The target is the bacterial regulator of competence-specific genes.

Target sequence: MELAEFLAPLGQITVSRFFGGAGLSIDKLQFAFVIKGTLYLRVDERSRPAFEARGCQPFRYATKEKTVTVGSYYEVPAEIADEPDALLDWVSRLRRGALS

Starting minibinder sequence: SNLTPAERMERLREEMAEKIRAYQSMFQDMTRAIIQEAIAKNGGSTDFSPEDRARIREYIQAARESLIADMEALIRDLIASN

This is the structural model for those sequences.
């Protein structure tokens, strides 16, 4: 997985362990993580509808008592995940607040 | 490569702080999600029964325990690699 290389134009990306996968940060702020091969991106109220319109699922985390649906992180659209230029464009627009 | 011991310690401290912030943010997101689901199941009201309050506390505690365990493992690995 060469996500940090694909997204390098966004800035200095640091990669670190997170939830048994990898977290991606810019300027000491995590904006994404990968767990079991799925890239999750941090969203807010303005960006979430664009993910939902594409059928993307929120991150779900299983505890011993229940599965928690974490609506602040969504999987990237599948057709974008395998295309470096499309992924960079999607994440760039997300970070600028221009995702539609 | 040209880092003094003091500079290496400062970078380690910064990376640890970043991981702690990520854990805290995720815990806050999970806590919010648990409470919002409970409110929805309670007809939009925060006037929970004692049984519901206990269940909410159990869910939040389980999330906290899981995140702490993951965070501790991450911090141990970070220290061991430096």
């Amino acid at each position: 997985m060469e996500l940090a290389e694909f997204l390098a134009p966004l800035g200095q990306i640091t990669v670190s362990r997170f939830f048994g996968g990898a977290g991606l940060s810019i300027d000491k702020l995590q904006f994404a993580f990968v767990i079991k091969g799925t890239l999750y991106l941090r969203v807010d109220e303005r960006s979430r509808p664009a993910f939902e319109a594409r059928g993307c699922q929120p991150f779900r985390y299983a505890t011993k008592e229940k599965t928690v649906t974490v609506g602040s992180y969504y999987e990237v659209p599948a057709e974008i995940a395998d295309e470096p230029d499309a992924l960079l464009d999607w994440v760039s627009r997300l970070r600028r607040g221009a995702l539609s | 490569s040209n880092l003094t011991p003091a500079e290496r310690m400062e970078r380690l401290r910064e990376e640890m702080a970043e991981k702690i912030r990520a854990y805290q943010s995720m815990f806050q997101d999970m806590t919010r999600a648990i409470i919002q689901e409970a409110i929805a199941k309670n007809g939009g009201s925060t006037d929970f029964s004692p049984e519901d309050r206990a269940r909410i506390r159990e869910y939040i505690q389980a999330a906290r325990e899981s995140l702490i365990a993951d965070m501790e493992a991450l911090i141990r690995d970070l220290i061991a690699s430096n």

Nothing here is measured in a laboratory: structures and outcomes alike are computed predictions.

## Trial 1: Two amides

E18Q+A22N, in the binder's first helix, appears to improve predicted binding. Q18 keeps the glutamate's contacts with target S25 and K28 and adds a hydrogen bond to the K28 backbone. Where A22 only grazes target F18 and Q30, N22 rests against both and hydrogen-bonds to Q30. Amides both donate and accept hydrogen bonds, which may suit this polar patch. The variant becomes the current lead.

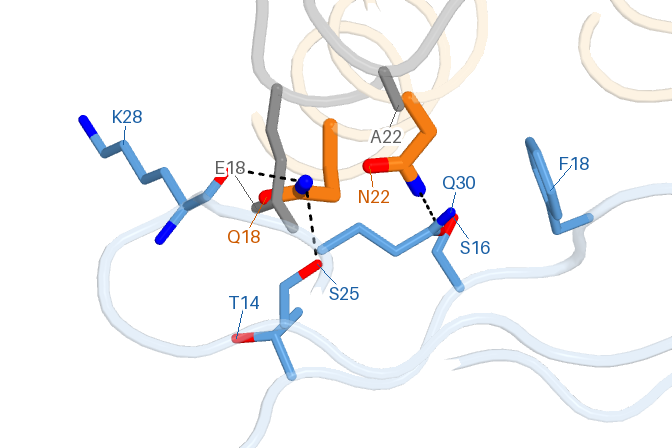
E18Q+A22N near target F18, S25, K28 and Q30, with old side chains gray, new ones orange and target residues blue. Each close-up shows one of several predicted models, with close polar atoms joined by dashes; the description keeps to bonds found in a majority of the models.

## Trial 2: Arginine and histidine

When M30R+I34H is modeled, the complex is greatly destabilized. In the first helix, M30 lies against target Y61, V68 and V70, and I34 against V68. Neither replacement holds a steady contact and the binder sits differently, probably because polar groups fit this nonpolar surface poorly.

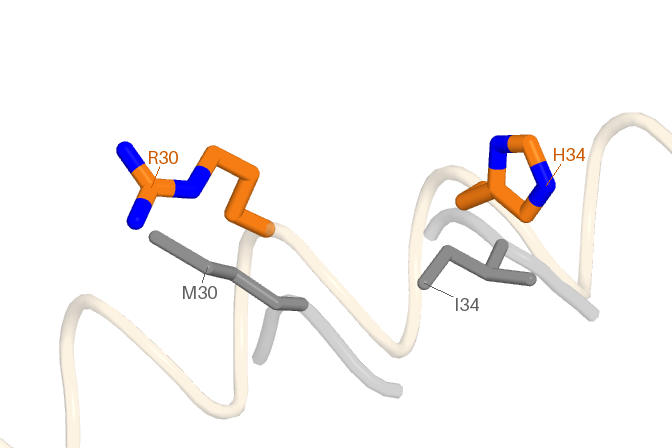
M30R+I34H, with the old binder laid onto the new pose.

## Trial 3: Two methionines

Provided M26Y+M30V is present, the binder's hold is predicted to loosen sharply. M26, in the first helix, nestles among target F18, F19, F33, F59, V70 and Y73; tyrosine reaches only F18, F19 and F59. Binder V30 retains only target Y61. A rigid ring may be unable to follow this aromatic hollow as flexible methionine does.

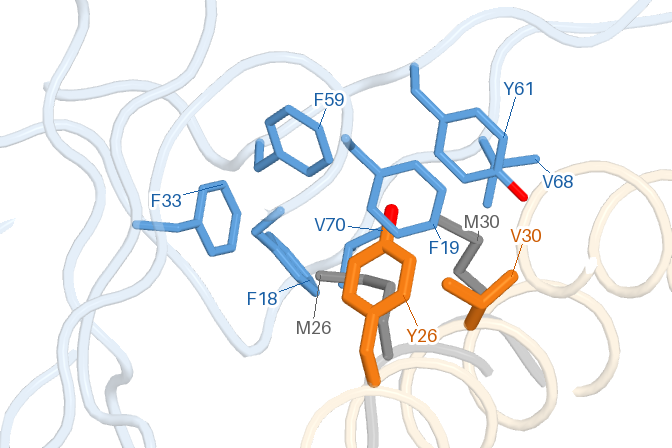
M26Y+M30V among target F18, F19, F33, F59, Y61, V68 and V70.

## Trial 4: Positions 23 and 30

The binder with Y23Q+M30V is expected to bind less avidly than the current lead. Y23, in the first helix, leans on target F18 and F19 and hydrogen-bonds to the F19 backbone, whereas glutamine merely brushes F19. Binder V30 keeps target Y61 and V68 but loses V70. Either loss could contribute.

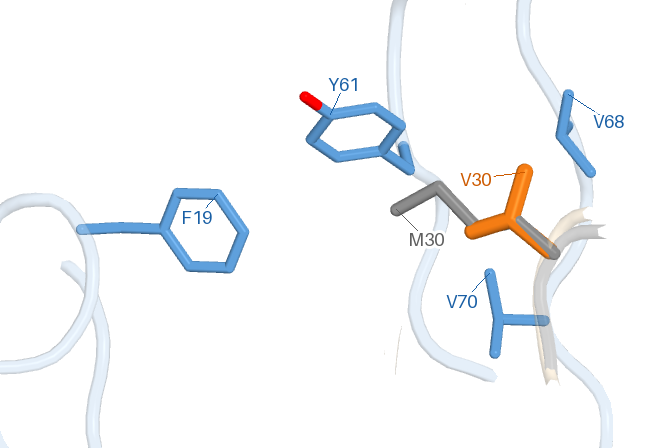
M30V near target F19, Y61, V68 and V70.

## Trial 5: Two glutamates

Predicted affinity following E37A+E58D turns out far lower. Alanine removes the salt bridge from first-helix E37 to target K66, while aspartate keeps the second helix's negative charge at a position close to target E65. The lost bridge is a plausible cause, but the variant cannot be placed reliably on the target.

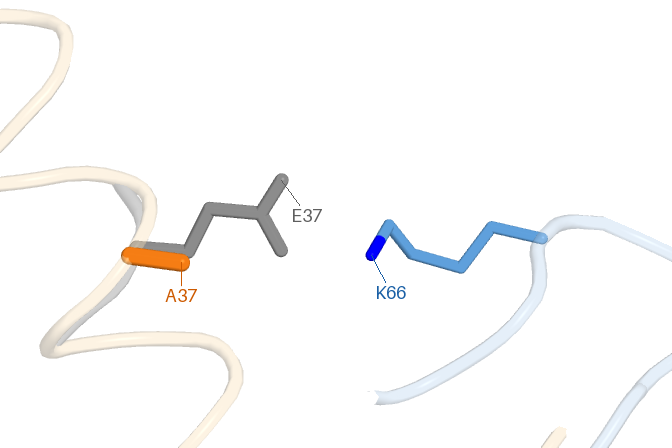
E37A near target K66, with the variant laid onto the earlier pose.

## Trial 6: Positions 22 and 37

From what the model says, N22E+E37D likely diminishes binding greatly. Binder D37 still pairs with target K66, but E22 loses the asparagine's contact with target F18 and its hydrogen bond to Q30. Nearby contacts with target K28 also fade. A charge beside the aromatic patch may be costly, though the shorter acid at 37 could matter too.

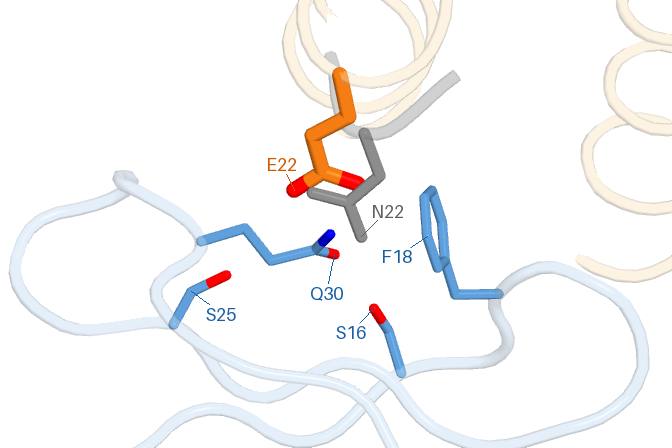
N22E near target S16, F18, S25 and Q30.

## Trial 7: Histidine and tryptophan

M26H+E58W appears to impair predicted binding severely. Tryptophan removes a like charge near target E65, while histidine puts a polar ring where M26 fills the target's aromatic hollow. No dependable pose emerges, so blaming position 26 is an inference, though one consistent with trial 3.

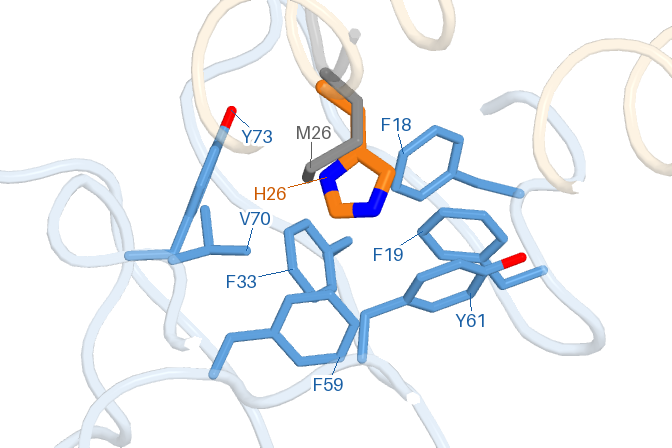
M26H among target F18, F19, F33, F59 and Y73, with the variant laid onto the earlier pose.

## Trial 8: Two added acids

When K41E+A62D is modeled, the stability of the complex is essentially unaffected. First-helix position 41 has no steady contact before or after. In the second helix, D62 keeps the alanine's contacts with target K64 and E65, adding hydrogen bonds to their backbone and to T63. Binder E65, however, loses its salt bridge to target K64, perhaps offsetting the gain. Neither mutation is kept.

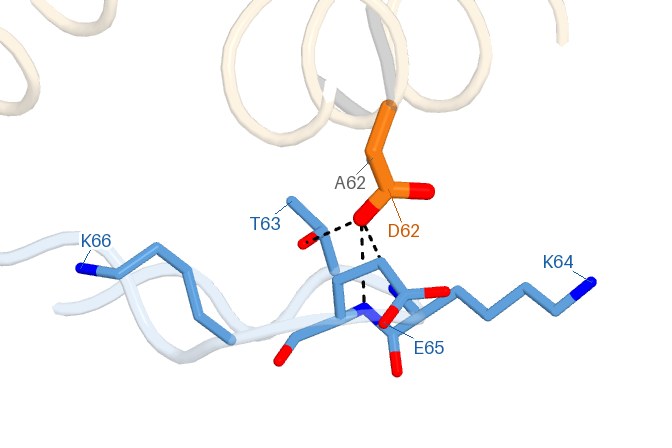
A62D beside target T63, K64, E65 and K66.

## Trial 9: Glutamine and tryptophan

Provided N22Q+E37W is present, the binder's hold is predicted to loosen greatly. Glutamine lengthens the amide that fits against target F18 and Q30, and tryptophan cannot form the salt bridge to target K66. Either could be responsible, and the pose is too uncertain to show new contacts.

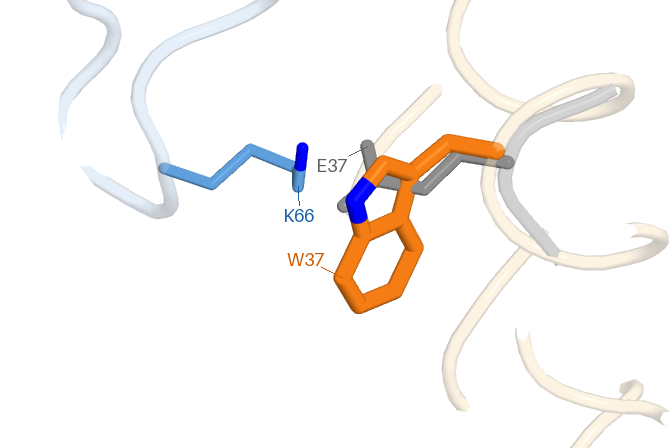
E37W near target K66, with the variant laid onto the earlier pose.

## Trial 10: Positions 22 and 33

The binder with N22F+A33N, both in the first helix, is expected to bind far less avidly than the current lead. F22 reaches additionally to target F33 and Y73, and N33 hydrogen-bonds to the backbone of target T69, which alanine only skims. Yet the hydrogen bonds to target Q30 and the F19 backbone disappear, and binder M26 loses target F18. The new ring may crowd its neighbors.

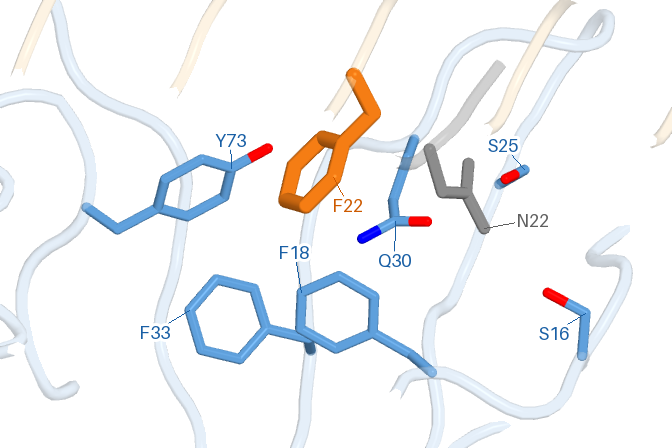
N22F near target F18, Q30, F33 and Y73.

## Trial 11: Positions 19 and 33

Predicted affinity following K19I+A33Q turns out lower. First-helix position 19 trades a hydrogen bond to target S16 for contact with R17, while Q33 scarcely reaches target G71. The binder shifts and M26 parts from target F33, F59 and Y73, which may outweigh the contacts gained elsewhere.

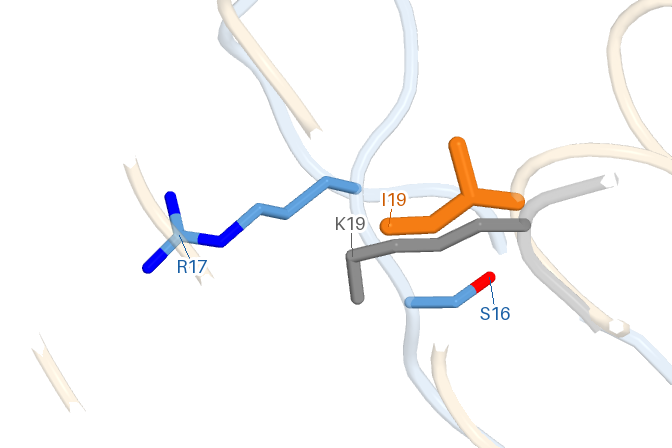
K19I beside target S16 and R17.

## Trial 12: Two valines

From what the model says, M30V+Y59V likely has little effect on binding. V30 retains only target V68, and second-helix V59 keeps target K66 while losing E65. The pair is not carried forward, but its tolerance suggests that M26Y and Y23Q account for much of the loss in trials 3 and 4.

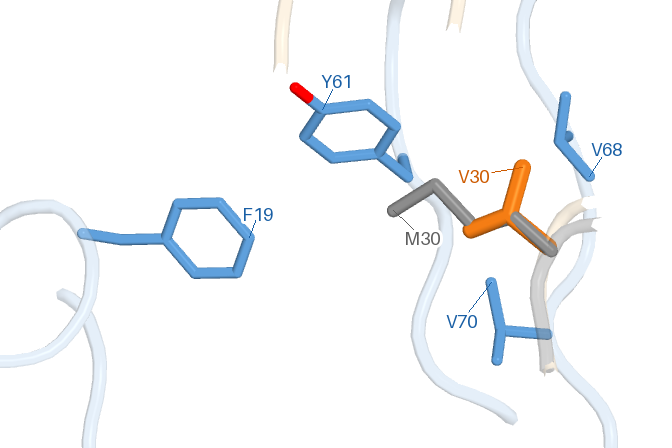
M30V near target F19, Y61, V68 and V70.

## Trial 13: Positions 29 and 59

D29E+Y59V appears to impair predicted binding greatly. Like the aspartate, first-helix E29 forms a salt bridge with target R42 and a hydrogen bond to S72, and V59 again touches target K66. Because Y59V is tolerated in trial 12, suspicion falls on the longer acid, but the contacts do not explain so large a drop.

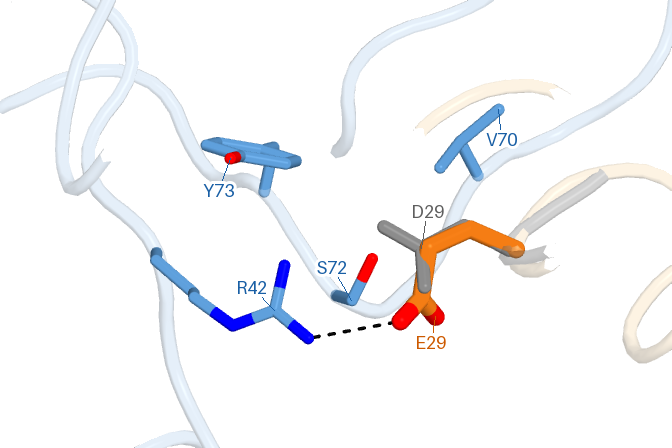
D29E near target R42, V70, S72 and Y73.

## Trial 14: Positions 23 and 29

When Y23F+D29H is modeled, the complex is strongly destabilized. Lacking the hydroxyl, F23 loses the hydrogen bond to the target F19 backbone and most of its packing. H29 gives up target R42 and S72 for glancing contact with V70 and Y73. Both polar anchors go together, so their shares cannot be separated.

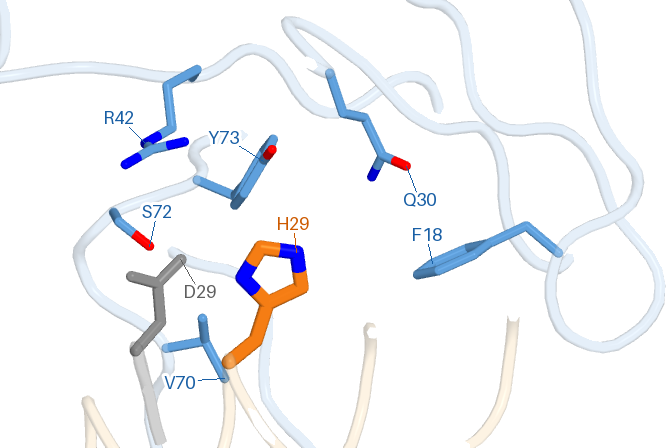
D29H near target R42, V70, S72 and Y73.

## Trial 15: Two aspartates

Provided E15D+L74D is present, the binder's hold is predicted to tighten. In the first helix, D15 hydrogen-bonds to target S16, where E15 has no steady partner. In the second, L74 touches only target R17, whereas D74 also meets F18 and hydrogen-bonds to the backbone of F19 and G20. Backbone NH groups in this loop plausibly suit a carboxylate, though either mutation may supply the gain. Both join the current lead.

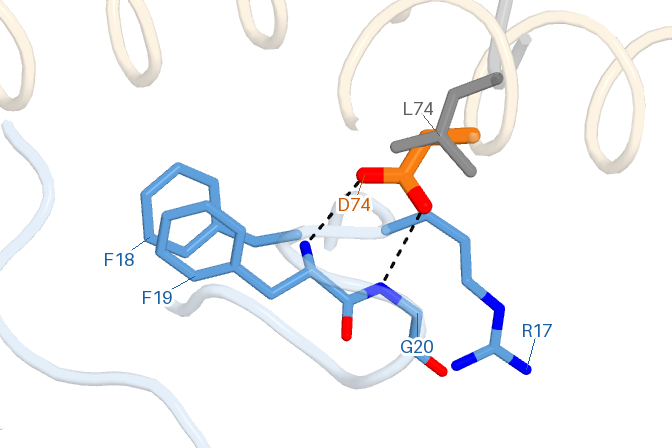
L74D beside target R17, F18, F19 and G20.

## Trial 16: Positions 37 and 67

The binder with E37W+L67V is expected to bind far less avidly than the current lead. Target K66 again loses its acidic partner, and valine shortens the second-helix side chain that lies against target F19 and Y61. Both changes may hurt, but no reliable pose is available to tell.

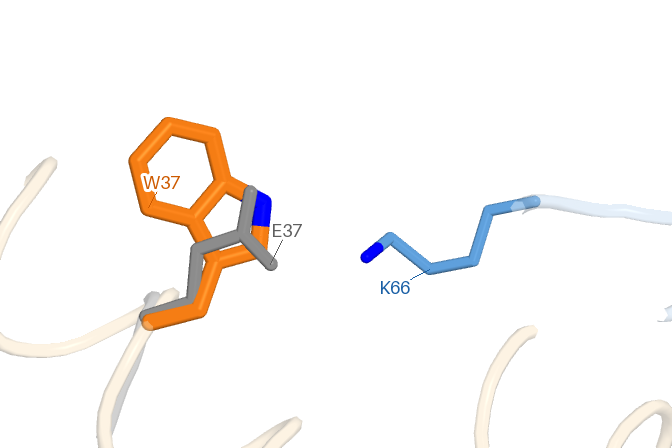
E37W near target K66, with the variant laid onto the earlier pose.

## Trial 17: Positions 33 and 67

Predicted affinity following A33M+L67R turns out much lower. Methionine adds bulk where A33 skims target V68 and T69, and arginine brings charge to where L67 meets target F19 and Y61. Crowding or charge burial could be the cause, although the binder's placement is unresolved.

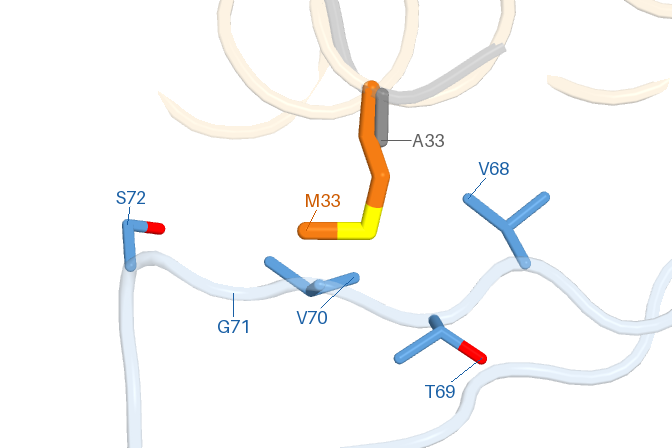
A33M near target V68, T69, V70, G71 and S72, with the variant laid onto the earlier pose.

## Trial 18: Positions 19 and 74

From what the model says, K19I+D74L likely diminishes binding. I19 loses the hydrogen bond to target S16, and L74 those to the backbone of target F19 and G20. The binder shifts, drawing M30 away from target V68 and V70. This fits a role for these polar contacts in seating the helices, without isolating either mutation.

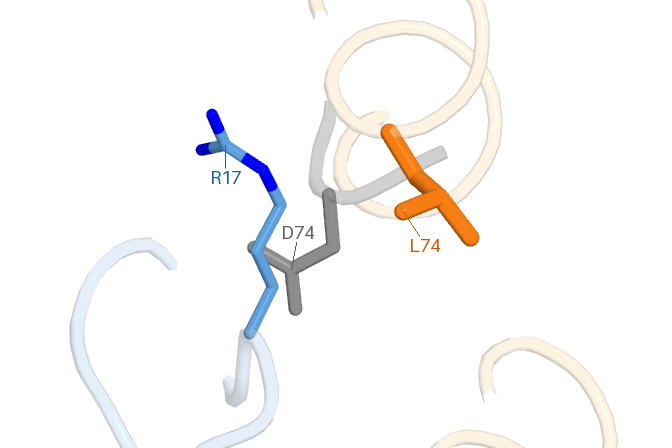
D74L near target R17, with the old binder laid onto the new pose.

## The resulting design

The best design carries E15D+Q18's parent mutation E18Q, together with A22N and L74D, from trials 1 and 15. It is predicted to bind far better than the start.

Final sequence: SNLTPAERMERLREDMAQKIRNYQSMFQDMTRAIIQEAIAKNGGSTDFSPEDRARIREYIQAARESLIADMEADIRDLIASN

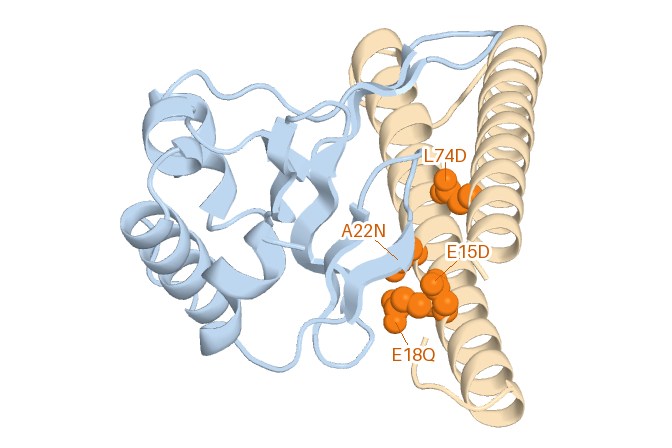
The final complex, with the target pale blue, the binder pale orange and the side chains that differ from the start as orange spheres.

## What the predictions favor

Because mutations come in pairs, preferences at single positions are inferred. The predictions favor a nonpolar center: flexible M26 in the target's aromatic hollow, Y23 against target F18 and F19, and L67 against target F19 and Y61. Binder positions 30 and 34 appear to suit nonpolar side chains, and valine is tolerated at 30 and 59 together.

Around this center, they favor polar groups of the right length: D29 for target R42 and S72, E37 for target K66, the amides Q18 and N22 for target S25, K28 and Q30, D15 and K19 for target S16, and D74 for the target backbone at F19 and G20.

They disfavor rings at binder position 26, charges at 30 or 67, larger residues at 22 or 29, and replacement of E37. Added contacts seem to help little when they displace those already holding the binder in place.